# Designing a nanobody against a thioredoxin family protein

The target was a thioredoxin family protein from Pseudomonadota.

Target sequence: MNALVDLADPAAVTDALSCEWLVACLCAEWCGTCRDYHDSFASMQAQFPQAAFLWVDIETHADWADDMDIENFPTIMIQQDDAVRFLGTMLPYPGHLQRTLETLLNASGDARRPGESVPLDLRELLRMQAG

Starting nanobody, numbered sequentially along its chain: QVQLVESGGGLVQPGGSLRLSCAASGFLFRYNIMSWVRQAPGEGFEWVSSIIGDVATFDGDSAKGRFTTSRDDAKNTLYLQMSNLQPEDTGVYYCATDAVFGGVDEAGSWGQGTQVTVSS

This is the structural model for those sequences.
Amino acid sequence: MNALVDLADPAAVTDALSCEWLVACLCAEWCGTCRDYHDSFASMQAQFPQAAFLWVDIETHADWADDMDIENFPTIMIQQDDAVRFLGTMLPYPGHLQRTLETLLNASGDARRPGESVPLDLRELLRMQAG
Amino acid sequence: QVQLVESGGGLVQPGGSLRLSCAASGFLFRYNIMSWVRQAPGEGFEWVSSIIGDVATFDGDSAKGRFTTSRDDAKNTLYLQMSNLQPEDTGVYYCATDAVFGGVDEAGSWGQGTQVTVSS
């Protein structure tokens, strides 16, 4: 992947579903911090072509936000296959997301936690979007 | 509100051990990154370790060999087990939310700290 996933494009959504790693930023257009962060988040996609980066406007995709109980923006979710690896507010400083992804992608010996309840499944949401 | 309360510091002789704790509330602890940061007397802040899930990363190889970072998600508690402590480890130890991998200038929320003093 070399650009943010266009959630309105079924081919882009299908390509995102083939990635082991999904990285979502949940935001609202009325949030100034979100507007300031968008270009930094988008530019990260090129640095991690093995992942799919999703910019999710919660007003356009309100059903995604309802399932996640999101109270603060920007909220970052990182999913490996079916496992949530990160979910929380992340300050929009340079390098925070990059260092977090580098740590998760380079982790050796980490077991996924089978049977663990997840707050949301980005793959399921993408499959529903592809329709 | 995010709340972080460090404890477990104290005075210890060189070569000794301490276990620091950080009680956390006000956020989804289980899915967040947690970090330890320290400040020696008269110095700036220094990143010690970060942990996501059960994956921990440390500042420098000697800290990795002497320190263990862990978490108990059921208790919303972050731990730092320190062994073979040296005078250079003296300082105030803070827990923090957010990714502080080698960059402390942009740390998120953190607590008031717990003093560790390593002295004869």

All structures and outcomes described here were predicted by computation, and no binding was measured.

## Candidate 1: p.Ile33Leu and p.Glu106Trp

The starting nanobody served as the template. Its Ile33, in CDR1, rested against target Phe86, and its Glu106, in CDR3, against target Tyr93. Changing them to leucine and tryptophan was predicted to impair binding. No reliable complex emerged, so the effects of reshaping one side chain and enlarging the other could not be separated.

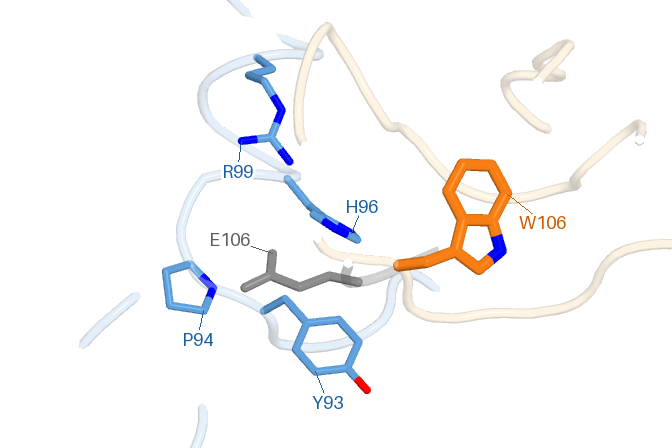
p.Glu106Trp is overlaid on the template's pose near target Tyr93, His96 and Arg99, with the old side chain gray, the new one orange and target residues blue. Throughout, dashed lines are the polar contacts of just the one model drawn; the discussion ignores those that don't recur across predictions.

## Candidate 2: p.Ile52Gln

Binder Ile52, in CDR2, touched Leu104 on a target helix. With glutamine there, the candidate was predicted to bind more weakly, and its placement was uncertain. A polar amide was probably a poor partner for the hydrophobic leucine.

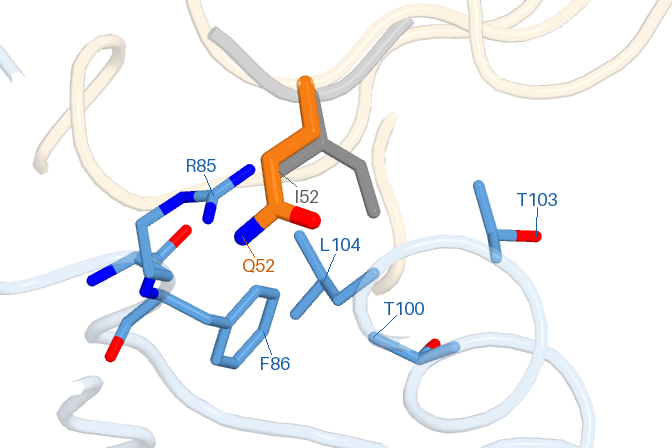
p.Ile52Gln is overlaid on the template's pose near target Phe86 and Leu104.

## Candidate 3: p.Tyr31Gly, p.Glu106Tyr and p.Ala107Pro

Binder Tyr31, in CDR1, lay against target Val84, Leu87 and Pro119 and formed a backbone-to-backbone hydrogen bond with Leu87. In CDR3, Glu106 met target Tyr93 and Ala107 grazed target Leu91. The three mutations together were expected to hurt and gave no dependable pose. Glycine left no side chain to cover the hydrophobic patch, a plausible cost, though not one tested alone.

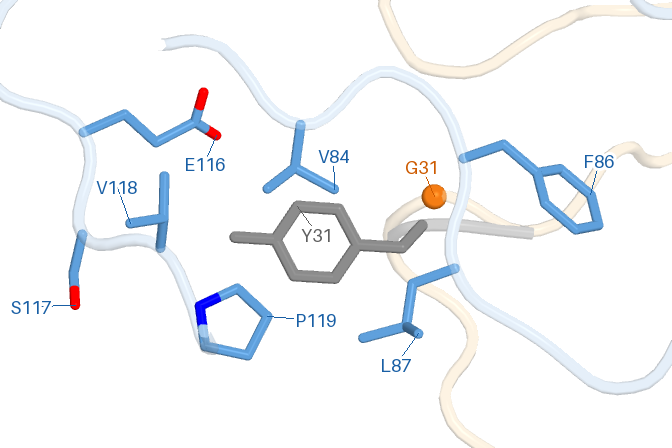
p.Tyr31Gly is overlaid on the template's pose beside target Val84, Leu87 and Pro119.

## Candidate 4: p.Asp98Lys and p.Gly108Ala

In the binder's CDR3, Asp98 hydrogen-bonded to target His96, while Gly108 brushed target Leu91. Lysine and alanine at these positions were expected to reduce affinity. The complex could not be modelled with confidence. A long, positive side chain may have been unable to replace the short aspartate, although the added methyl group at 108 could also have mattered.

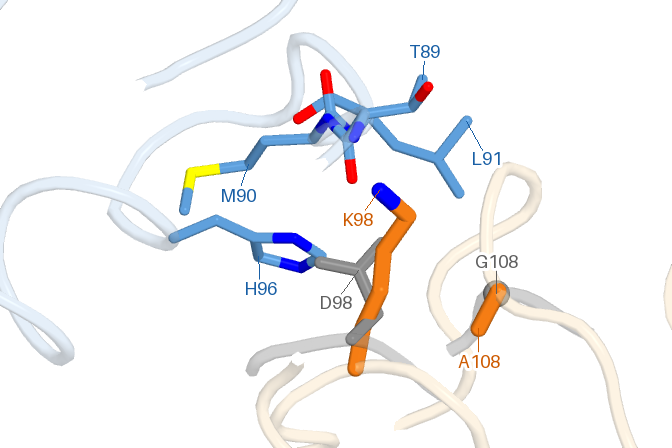
p.Asp98Lys and p.Gly108Ala are overlaid on the template's pose near target Thr89, Leu91 and His96.

## Candidate 5: p.Tyr31Ser, p.Asn32Ser and p.Asp98Tyr

These mutations replaced binder Tyr31 on its hydrophobic patch, Asn32 at the fringe of target Phe86, Leu87 and Gly88, and Asp98 beside target His96. The combination was predicted to impair binding, with no trustworthy pose. Lost packing in CDR1 and the removal of the aspartate were both possible causes.

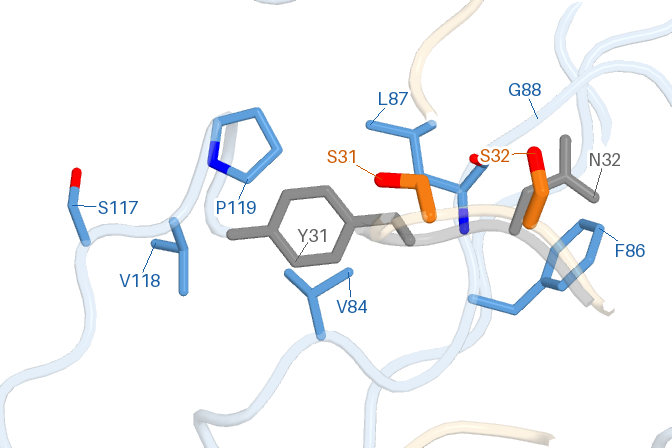
p.Tyr31Ser and p.Asn32Ser are overlaid on the template's pose along target Val84, Phe86, Leu87 and Gly88.

## Candidate 6: p.Leu28Tyr

Binder Leu28, in CDR1, contacted only target Leu87. Tyrosine in its place was predicted to improve binding greatly, and this candidate became the template.

Tyr28 kept the Leu87 contact, reached target Pro119 and Asp69, and hydrogen-bonded to the Asp69 backbone. In CDR3, binder Asp98 gained packing and a hydrogen bond to the backbone at target Thr89, and Ala99 met target Thr100. The larger ring, with its polar tip, apparently bridged surfaces that leucine could not span.

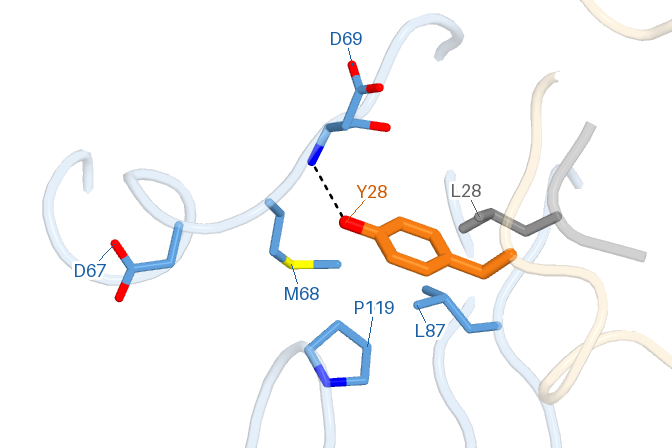
p.Leu28Tyr is shown with target Asp69, Leu87 and Pro119.

## Candidate 7: p.Tyr31Val and p.Asp105Thr

Binder Tyr31 now covered target Val84, Leu87, Val118 and Pro119, with hydrogen bonds to the backbones of Leu87 and Ser117. Asp105, in CDR3, only skimmed target Tyr93. The candidate carrying valine and threonine was predicted to bind much more weakly.

Val31 retained the backbone bond to Leu87 but packed against target Arg85, Phe86 and Glu116 instead, and Thr105 made no consistent contact. The binder shifted, breaking its bonds from Tyr28 to target Asp69 and from Asp98 to target His96. Valine may have been too short to fill the tyrosine's place.

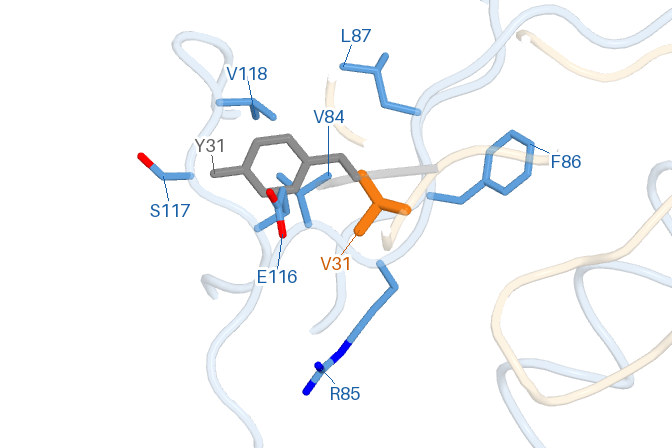
p.Tyr31Val is shown with target Val84, Arg85, Phe86, Leu87 and Glu116.

## Candidate 8: p.Tyr28Phe, p.Arg30His and p.Tyr31Asn

All three mutations fell in CDR1, where Tyr28 bonded to the backbone of target Asp69, Arg30 formed a salt bridge with target Glu116, and Tyr31 covered the patch around target Leu87. They were expected to reduce affinity sharply, and no convincing pose was found. A hydroxyl, a dependable positive charge and a large hydrophobic surface had vanished together, leaving the cause unresolved.

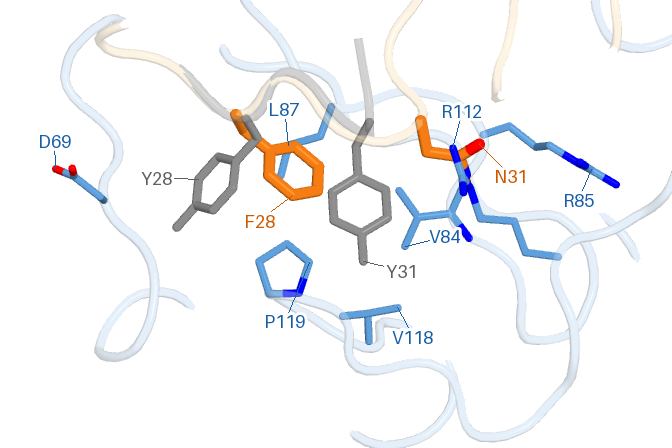
p.Tyr31Asn and p.Tyr28Phe are overlaid on the template's pose near target Asp69, Val84, Leu87 and Pro119.

## Candidate 9: p.Ile33Val, p.Asp105Glu and p.Ala107Ser

Binder Ile33 spanned target Phe86 and Leu104, Asp105 lay at the edge of target Tyr93, and Ala107 had no regular partner. These modest chemical changes were expected to hurt considerably.

Val33 reached only Phe86, while Glu105 settled against Tyr93 and Ser107 grazed target Leu91. Binder Tyr28 lost its bond to target Asp69, and Ala99 lost its hold on target His96 and Thr100. Shortening residue 33 may have loosened the link between the target's strand and helix.

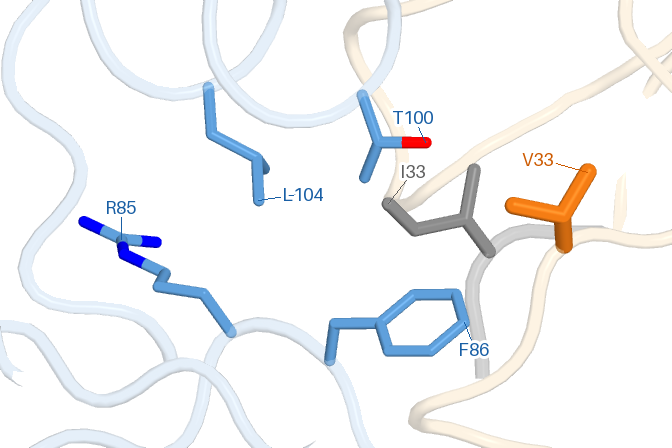
p.Ile33Val is shown with target Phe86, Thr100 and Leu104.

## Candidate 10: p.Arg30Tyr, p.Ile33Trp and p.Phe101Tyr

Binder Arg30 paired with target Glu116, Ile33 touched target Phe86 and Leu104, and Phe101, in CDR3, lay on target Thr100 and Thr103. The three aromatic replacements were predicted to improve binding, and all entered the template.

In a shifted pose, Trp33 packed against Phe86 and Thr103 and hydrogen-bonded to Thr100. Tyr30 met target Gly115 and bonded to the backbone of Arg113, while Tyr101 rested on target Arg99. An indole offers both a broad face and a hydrogen-bond donor, which plausibly suited this mixed surface, but no mutation could be credited alone. The gain came despite losing the salt bridge and the bond from Tyr28 to Asp69.

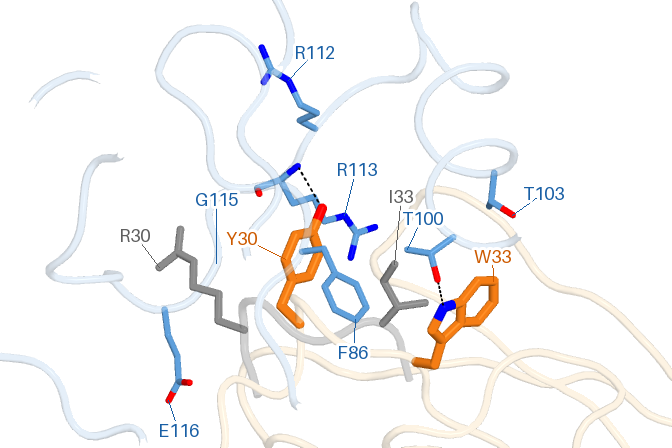
p.Ile33Trp and p.Arg30Tyr are shown with target Phe86, Thr100, Thr103, Arg113 and Gly115.

## Candidate 11: p.Phe27Gln, p.Tyr28Glu and p.Asp54Pro

In CDR1, Phe27 brushed target Glu116 and Tyr28 lay against target Leu87, Glu116 and Val118. Asp54, in CDR2, bonded to the backbone of target Arg113. This set was predicted to impair binding severely and yielded no reliable complex. Glutamate probably fitted poorly among hydrophobic and acidic neighbours, though the other two mutations might have contributed.

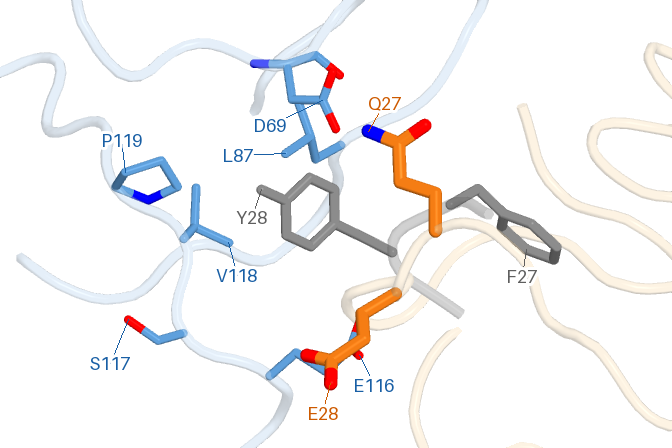
p.Tyr28Glu and p.Phe27Gln are overlaid on the template's pose near target Leu87, Glu116 and Val118.

## Candidate 12: p.Tyr31Ser

Binder Tyr31 contacted the target strand from Val84 to Leu87, plus Gly115 and Val118, and bonded to the backbones of Leu87 and Glu116. With serine as the sole change, the candidate was predicted to bind far more weakly.

Ser31 touched only Phe86, and both hydrogen bonds disappeared. Because serine has the same backbone groups as tyrosine, the lost bond to Leu87 suggested that side-chain packing had held the loop against the strand.

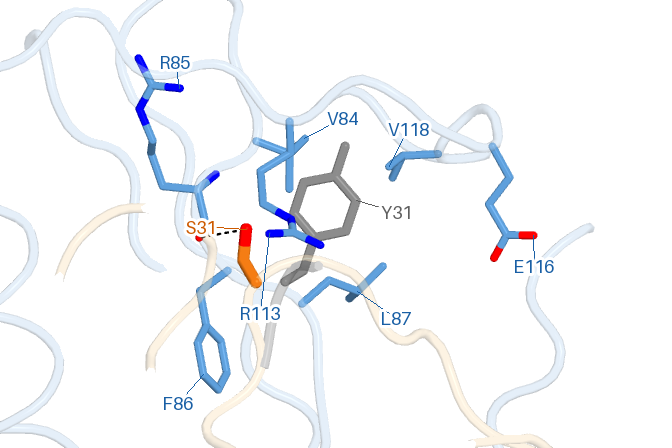
p.Tyr31Ser is shown with target Val84, Phe86, Leu87, Glu116 and Val118.

## Candidate 13: p.Tyr31Asn, p.Val100Ile and p.Gly108Pro

Binder Tyr31 lay along the target strand, Val100 in CDR3 rested on target His96 and Arg99, and Gly108 skimmed target Leu91. A large drop in affinity was expected from these mutations, and the binder's position was unclear. Another small polar residue at 31 was a likely liability, but proline could also have distorted CDR3.

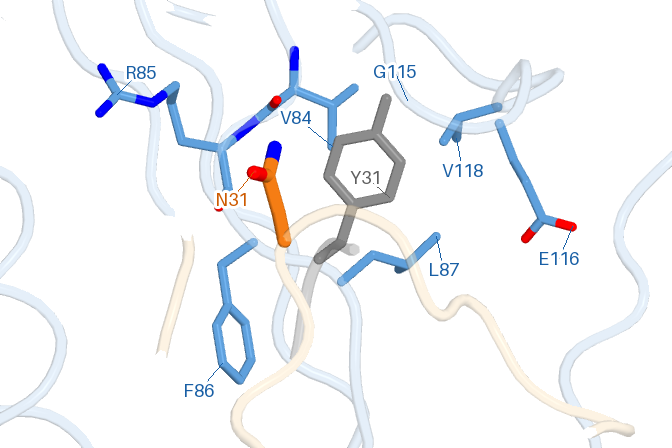
p.Tyr31Asn is overlaid on the template's pose beside target Val84, Phe86, Leu87 and Val118.

## Candidate 14: p.Tyr31Leu and p.Val100Pro

Leucine replaced binder Tyr31 on the target strand, and proline replaced Val100 against target His96 and Arg99. The pair was expected to enhance affinity and was carried into the template.

Leu31 gave up target Gly115, Glu116 and Val118 but preserved packing from Val84 to Leu87 and the backbone bond to Leu87. Sufficient hydrophobic bulk, rather than an aromatic ring, thus seemed to be the requirement. Pro100 kept valine's partners and may have stiffened CDR3, where Tyr101 gained a backbone hydrogen bond with target Arg99. Neither mutation was tested alone.

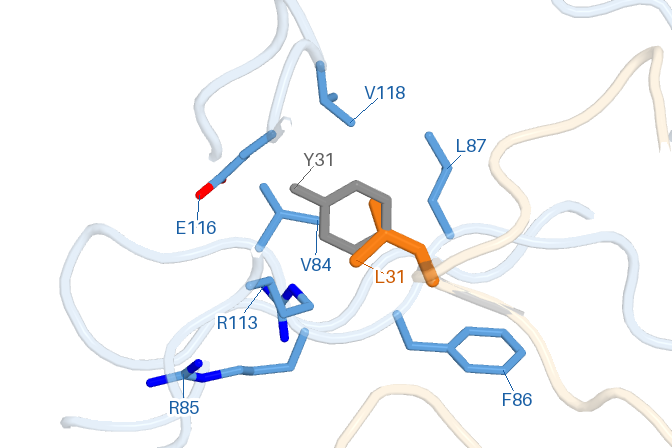
p.Tyr31Leu is shown with target Val84, Arg85, Phe86 and Leu87.

## Candidate 15: p.Tyr28Asn and p.Tyr101Gln

Binder Tyr28 nestled against target Met68, Leu87 and Val118, and Tyr101 packed and bonded with target Arg99. Exchanging both rings for amides was expected to hurt badly.

Asn28 scarcely reached Leu87, Gln101 only brushed Arg99 and Thr103, and binder Trp33 came away from target Phe86. The smaller polar side chains apparently offered too little surface to keep the loops seated.

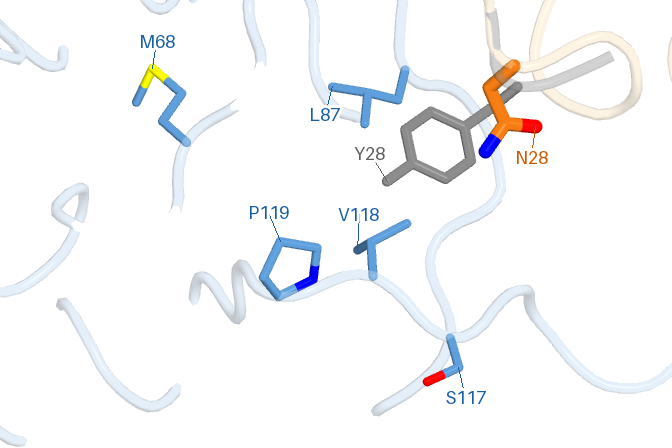
p.Tyr28Asn is shown with target Met68, Leu87 and Val118.

## Candidate 16: p.Asp98Pro

Binder Asp98 lay against target Thr89. Proline here was predicted to impair binding greatly. The nanobody adopted a different pose, with Pro98 against target Asn72. Removing the carboxylate or constraining the backbone may have disrupted the arrangement of CDR3.

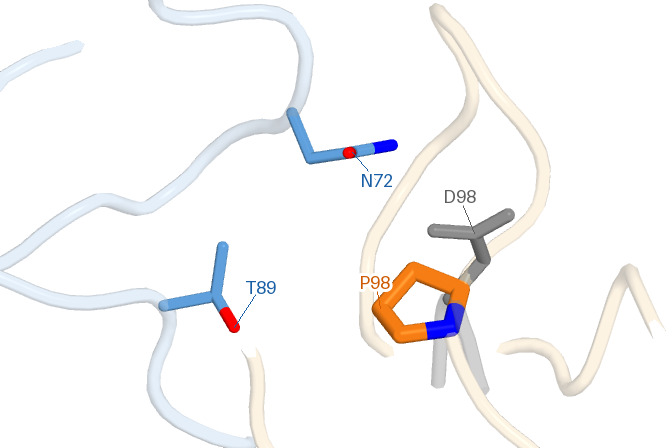
p.Asp98Pro is shown near target Asn72 and Thr89, with the template overlaid on the new pose.

## Candidate 17: p.Asn32Leu

Binder Asn32, in CDR1, touched target Phe86. The leucine candidate was predicted to bind more weakly. Leu32 touched the same residue, so the contacts did not explain the difference.

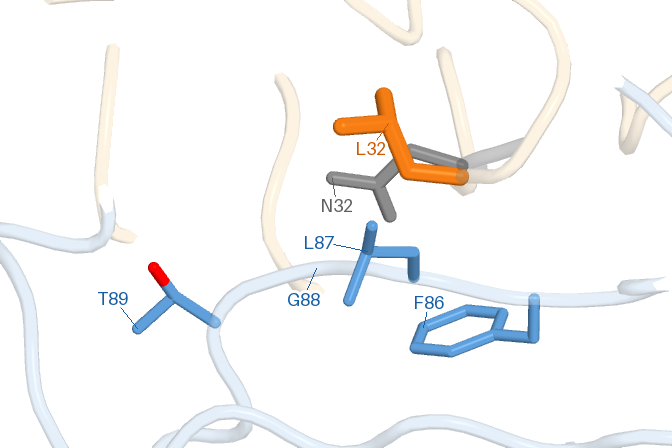
p.Asn32Leu is shown with target Phe86, Leu87, Gly88 and Thr89.

## The resulting design and the target's preferences

Candidate 14 was the best overall, combining p.Leu28Tyr, p.Arg30Tyr, p.Tyr31Leu, p.Ile33Trp, p.Val100Pro and p.Phe101Tyr. It had a confidently modelled interface and was predicted to bind much more tightly than the starting nanobody.

Final sequence: QVQLVESGGGLVQPGGSLRLSCAASGFYFYLNWMSWVRQAPGEGFEWVSSIIGDVATFDGDSAKGRFTTSRDDAKNTLYLQMSNLQPEDTGVYYCATDAPYGGVDEAGSWGQGTQVTVSS

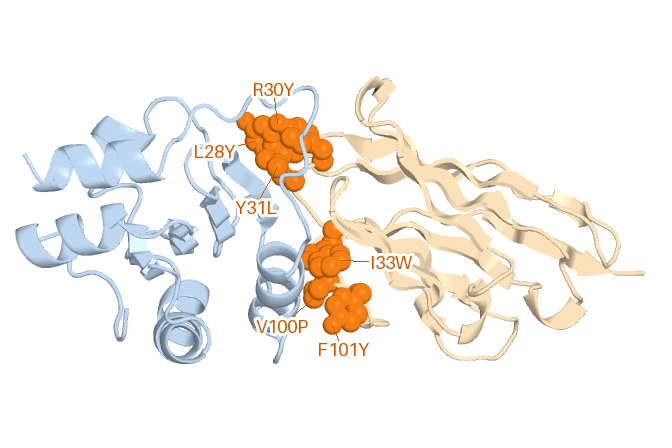
The final complex shows the target in pale blue and the binder in pale orange, with side chains that differ from the start as orange spheres.

The predictions favored a binder that covered the target's Val84–Leu87 strand with large CDR1 side chains. Tyrosine at binder position 28, the only substitution shown to help alone, filled the space by target Met68, Leu87 and Val118. Position 31 called for a substantial hydrophobic residue, leucine or tyrosine, supporting the backbone bond to Leu87. Trp33 joined target Phe86 to helix residues Thr100 and Thr103, and Tyr30 engaged the target loop at Arg113 and Glu116.

On the helix, the favored design placed binder Pro100 against target His96 and Arg99, Tyr101 against Arg99, and Glu106 in a hydrogen bond with His96 and a salt bridge with Arg99. It also kept binder Asp98 beside target Thr89, and Asn32 and the hydrophobic Ile52 beside Phe86.

The predictions argued against serine at 31, glutamine at 52, proline at 98 and leucine at 32, each tested singly. Less directly, through combined mutations, they disfavored other small or polar residues at 28 and 31, valine or leucine at 33, glutamine at 101, lysine or tyrosine at 98, and aromatic rings at 106.